# A nanobody against ABC-three component system middle component 6

A tryptophan on a helix is the landmark of this site on ABC-three component system middle component 6, a protein from Pseudomonadota. Around it lie aliphatic side chains, a methionine, a tyrosine and acidic residues.

Target sequence: MLPSPGCDPEINVVVLGAKILKKISSEDIEVDWLLEVFSLEVGVSVDHIILCIDWLYMIGAVYIDGERIRAYEIN

Starting nanobody: QVQLVESGGGLVQAGGSLRLSCAASGIDISFYFMAWYRQDPGKQRALVARIAADGITNYDDSVKGRFTISRDNAKNTVHLQMNSLKPEDTAVYYCNALRVLLKEDYWGQGTQVTVSS

All structures and binding effects here are predicted by computation, not measured. Numbering is sequential along each chain, not by an antibody scheme. Each design mutates the template, the best nanobody so far.

## CDR1 and CDR3 around target M58

Q: Binder F33, in CDR1, rests against target D54, W55 and M58. What does F33G do?

A: Predicted binding is much weaker, so F33 stays. No reliable pose emerges, probably because glycine leaves this surface uncovered.

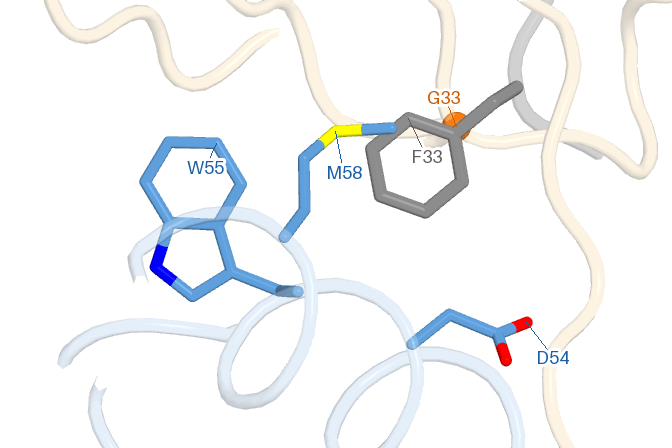
F33G beside target D54, W55 and M58, with the old side chain gray, the new one orange and target residues blue. Dashes in these pictures mark polar contacts in a single prediction; the discussion ignores those that don't recur across predictions.

Q: Binder V100, in CDR3, touches target D54, Y57 and M58, and its backbone hydrogen-bonds to that D54. How does V100P fare?

A: Predicted binding is stronger, and P100 enters the template. Proline keeps the packing but lacks the backbone NH for the hydrogen bond. Its ring may compensate by steadying the loop.

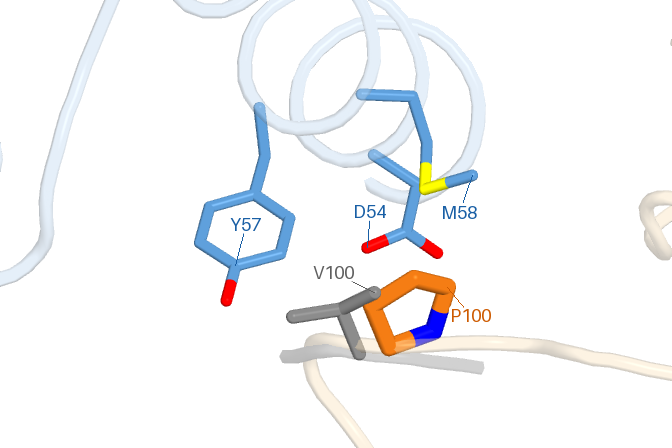
V100P with target D54, Y57 and M58.

Q: Binder P100 now lies against target D54, Y57 and M58. What about P100N?

A: This is computed to be very unfavorable, and proline remains. The complex has no dependable pose, suggesting that a polar amide suits the tyrosine and methionine poorly.

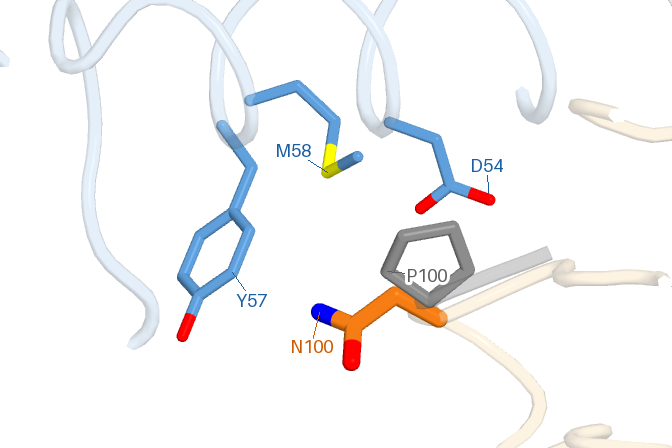
P100N with target D54, Y57 and M58.

Q: F33H puts a different ring where binder F33 meets target D54, W55 and M58. What follows?

A: Predicted binding is far weaker, and the mutation is dropped. No convincing pose is found; histidine is likely too small and polar to replace phenylalanine.

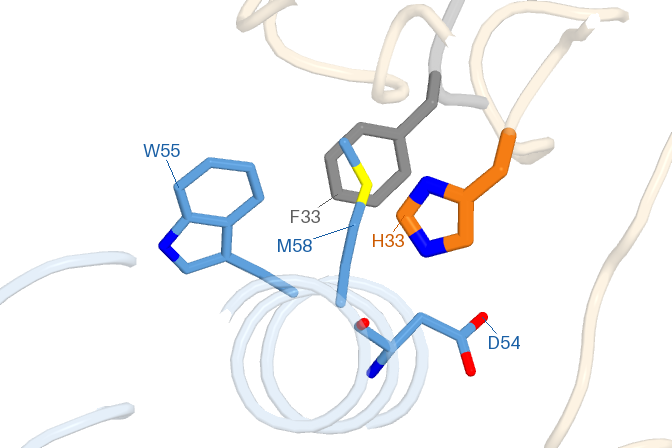
F33H with target D54, W55 and M58.

## CDR2 beside target W55

Q: Binder A52 makes no steady contact with the target. What does A52M change?

A: It is computed to be favorable and joins the template. M52 reaches target M58, while the binder's D54 gains a hydrogen bond and packing with target W55. The longer side chain plausibly fills spare space.

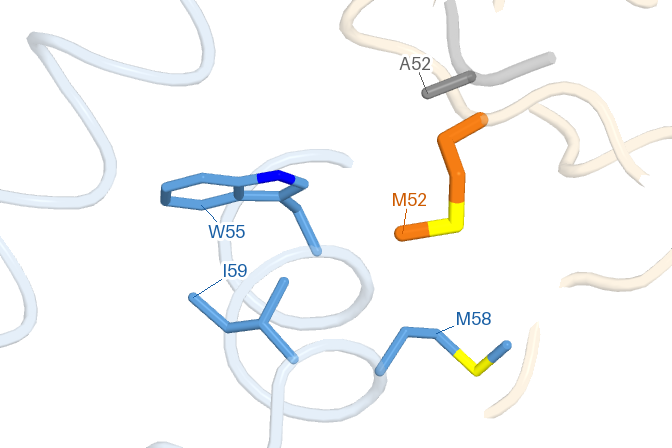
A52M with target W55, M58 and I59.

Q: The binder's D54 now hydrogen-bonds to target W55 and lies against it. How does D54E fare?

A: Predicted binding is stronger, so E54 is carried forward. It has no steady contact itself, but binder M52 and I56 now meet target W55. Binder A53 loses target L51, and binder L98 eases off target M58. Nonpolar cover may suit the tryptophan better than the aspartate did.

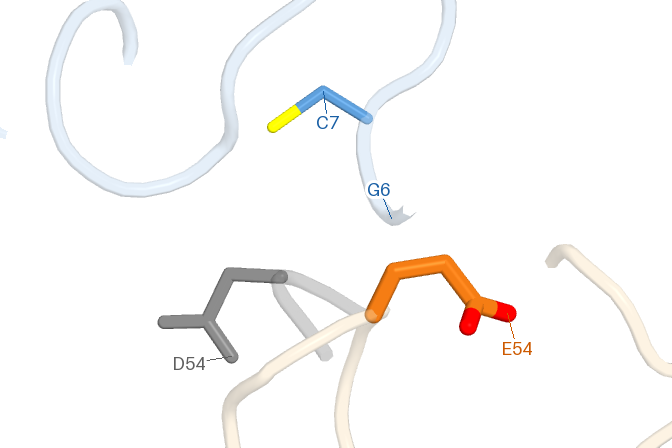
D54E near target G6 and C7, with the old binder laid onto the new pose.

## The nonpolar patches along the target helix

Q: Binder L101, in CDR3, sits among target V31, I50, I53 and I64, with a backbone hydrogen bond to target D54. What does L101K do?

A: Predicted binding becomes much weaker, and leucine is kept. No trustworthy pose results, probably because burying a charge among aliphatic residues is costly.

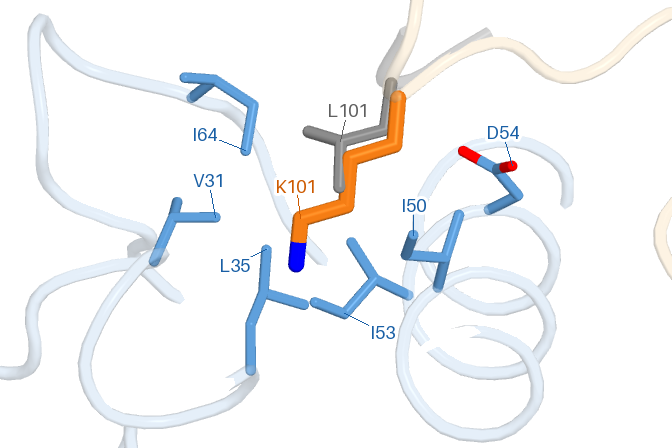
L101K laid onto the earlier design's pose, with target V31, L35, I50, I53, D54 and I64.

Q: In the present template, binder F33 spans target L51, D54, W55 and M58. What happens with F33I?

A: The mutation is computed to be strongly unfavorable and is set aside. I33 touches only target M58. Binder I56 loses target W55, A53 shifts from target V13 to L51, and E54 meets V13. Being nonpolar seems insufficient without the ring's breadth.

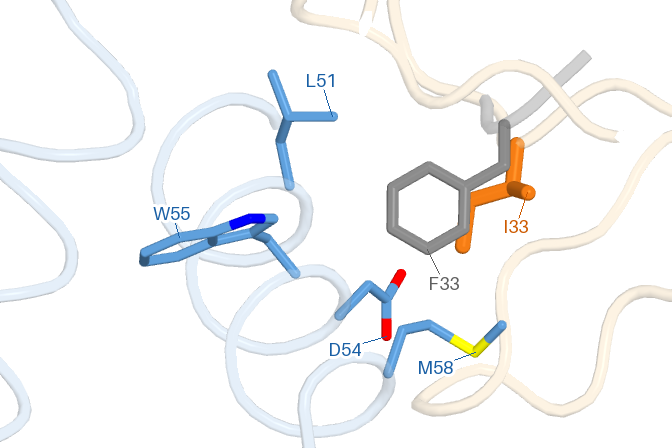
F33I with target L51, D54, W55 and M58.

Q: Binder L98, in CDR3, only grazes target M58. What comes of L98I?

A: Predicted binding is essentially unchanged, and the template keeps L98. I98 has no steady contact, and binder R99 stops touching target I50. Both contacts appear marginal.

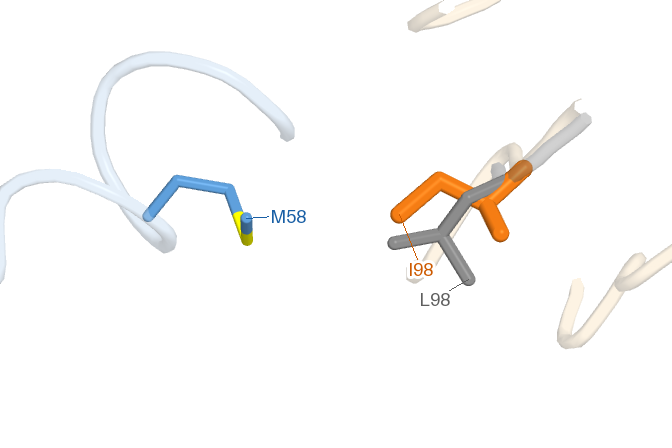
L98I with target M58.

Q: P100V restores the binder's original residue where proline touches target D54, Y57 and M58. What is the effect?

A: Predicted binding is about the same, so P100 stays. Valine keeps the packing and regains the backbone hydrogen bond to target D54. Proline's earlier advantage may depend on CDR2, which has since changed, though the contacts do not show why.

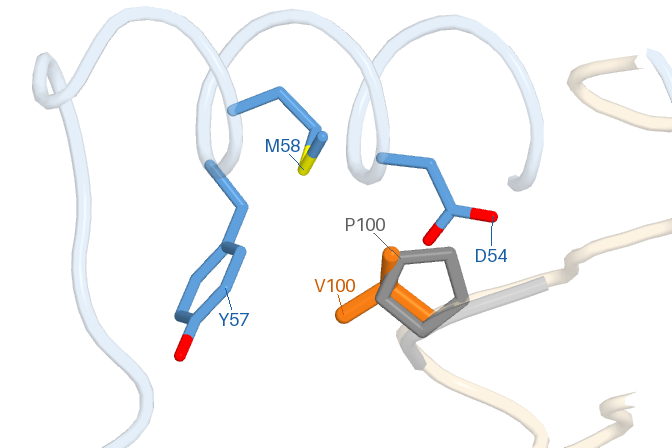
P100V with target D54, Y57 and M58.

## CDR1 and CDR2 at the rim

Q: Binder F31, in CDR1, leans on target D47 and H48. How does F31W fare?

A: It is computed to be neutral, and F31 remains. Tryptophan touches the same residues, so its extra bulk apparently finds little more to cover.

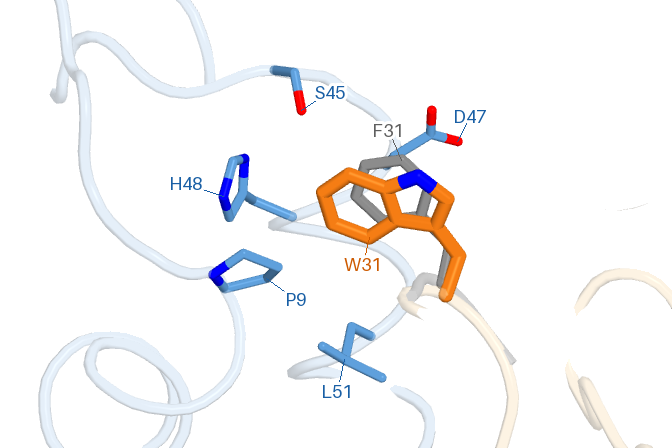
F31W with target P9, S45, D47, H48 and L51.

Q: Binder R50, in CDR2, lies against target M58. What does R50H do?

A: Predicted binding is weaker, so arginine stays. H50 makes no steady contact; binder A53 also loses target V13, and I56 loses target W55. Arginine's length probably lets it reach the methionine and helps seat CDR2.

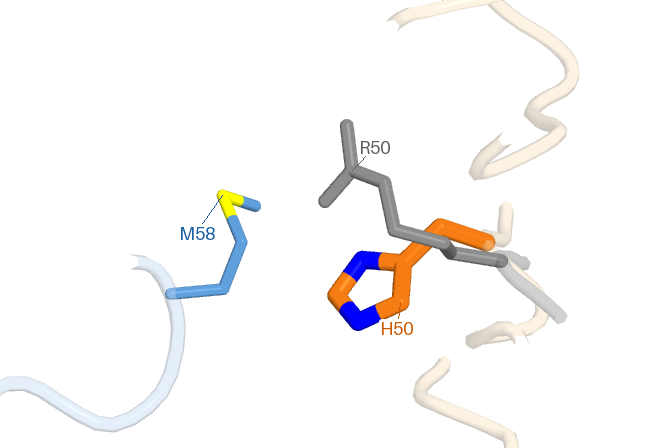
R50H with target M58.

## CDR3 and CDR1 along the helix face

Q: Binder L101 nestles among target V31, I50, I53 and I64. What follows from swapping in its isomer, L101I?

A: This is computed to be unfavorable and is not kept. I101 retains target I53, I64 and the backbone hydrogen bond, but trades target V31 and I50 for D54 and Y57. Binder M52 also loses target W55. Branching nearer the backbone seems to fit the pocket less well.

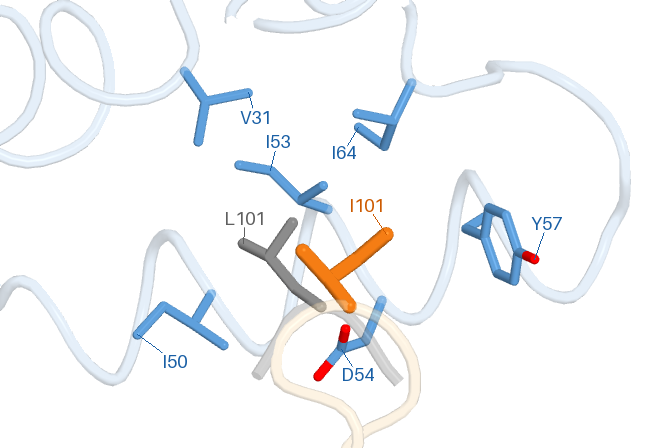
L101I with target V31, I50, I53, D54, Y57 and I64.

Q: L101N puts an amide where binder L101 meets those same aliphatic residues. What results?

A: Predicted binding is far weaker, leaving the template as it is. There is no reliable pose. Asparagine resembles leucine in outline, so polarity is the likely problem.

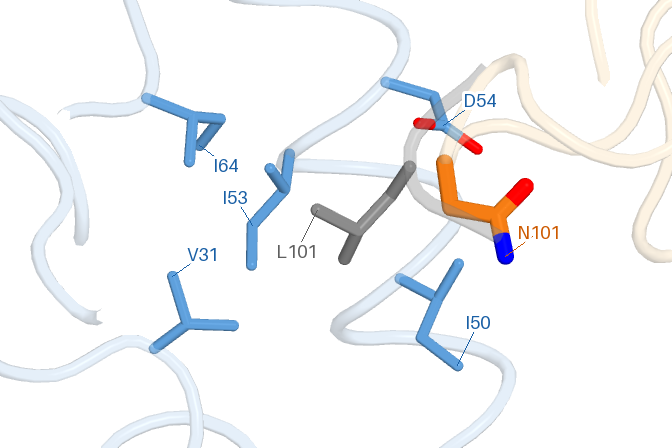
L101N laid onto the earlier design's pose, with target V31, I50, I53, D54 and I64.

Q: With CDR2 altered, binder F33 covers target L51, D54, W55 and M58. How does F33H fare in this setting?

A: Again it is computed to be very unfavorable, and F33 stays. A pose forms, but H33 touches only target M58. Binder A53 moves from target V13 to L51, E54 meets V13, L98 meets M58, and R99 leaves I50. These shifts evidently cannot replace phenylalanine's broad contact.

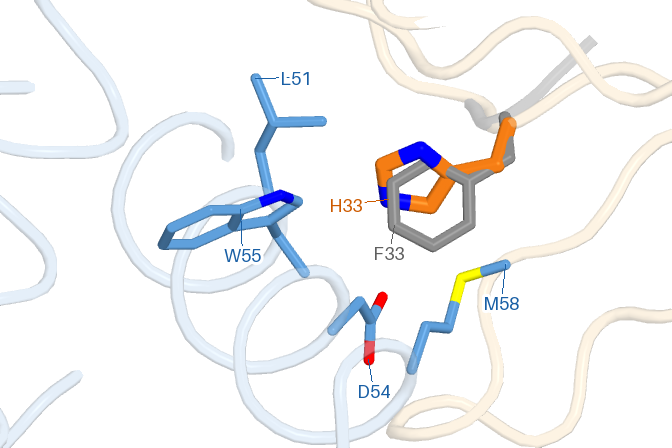
F33H with target L51, D54, W55 and M58.

Q: Binder L102, in CDR3, rests on target I50. What does L102P do?

A: Predicted binding is much weaker, and L102 is retained. No dependable pose appears. Proline may both remove the contact and distort the loop beside binder L101.

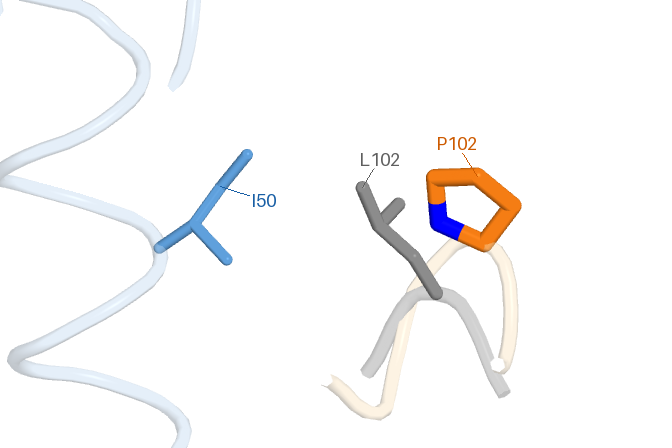
L102P laid onto the earlier design's pose, with target I50.

## The whole interface

The best design carries A52M, D54E and V100P. Its predicted binding is much stronger than the starting nanobody's, and its interface is modelled with confidence.

Final nanobody: QVQLVESGGGLVQAGGSLRLSCAASGIDISFYFMAWYRQDPGKQRALVARIMAEGITNYDDSVKGRFTISRDNAKNTVHLQMNSLKPEDTAVYYCNALRPLLKEDYWGQGTQVTVSS

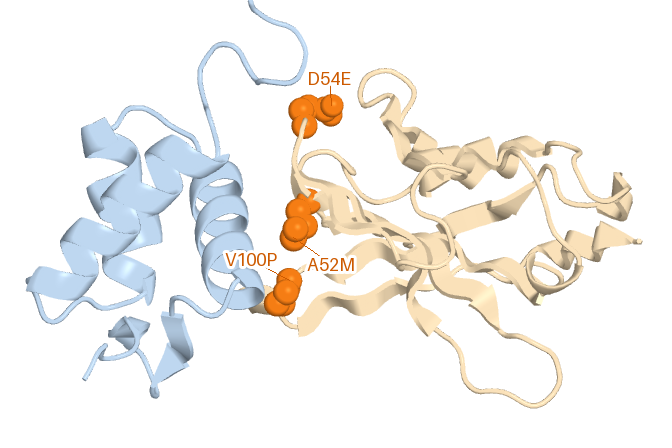
The final complex, with the target pale blue, the binder pale orange and side chains that differ from the start as orange spheres.

The predictions favor shaped, nonpolar cover of the target helix. Binder 33 needs phenylalanine's broad ring across target L51, D54, W55 and M58. Binder 101 needs leucine among target V31, I50, I53 and I64, with L102 alongside on I50. Binder 100 takes proline or valine.

In CDR2, the predictions favor arginine's reach at 50, methionine at 52 and glutamate at 54, an arrangement that brings binder M52 and I56 onto target W55. Binder 31 accepts phenylalanine or tryptophan, and 98 leucine or isoleucine. Binder R99 forms a salt bridge with target D47, but its contribution is untested.

The predictions argue against smaller side chains at 33, histidine at 50, polar residues at 100 or 101, isoleucine at 101 and proline at 102.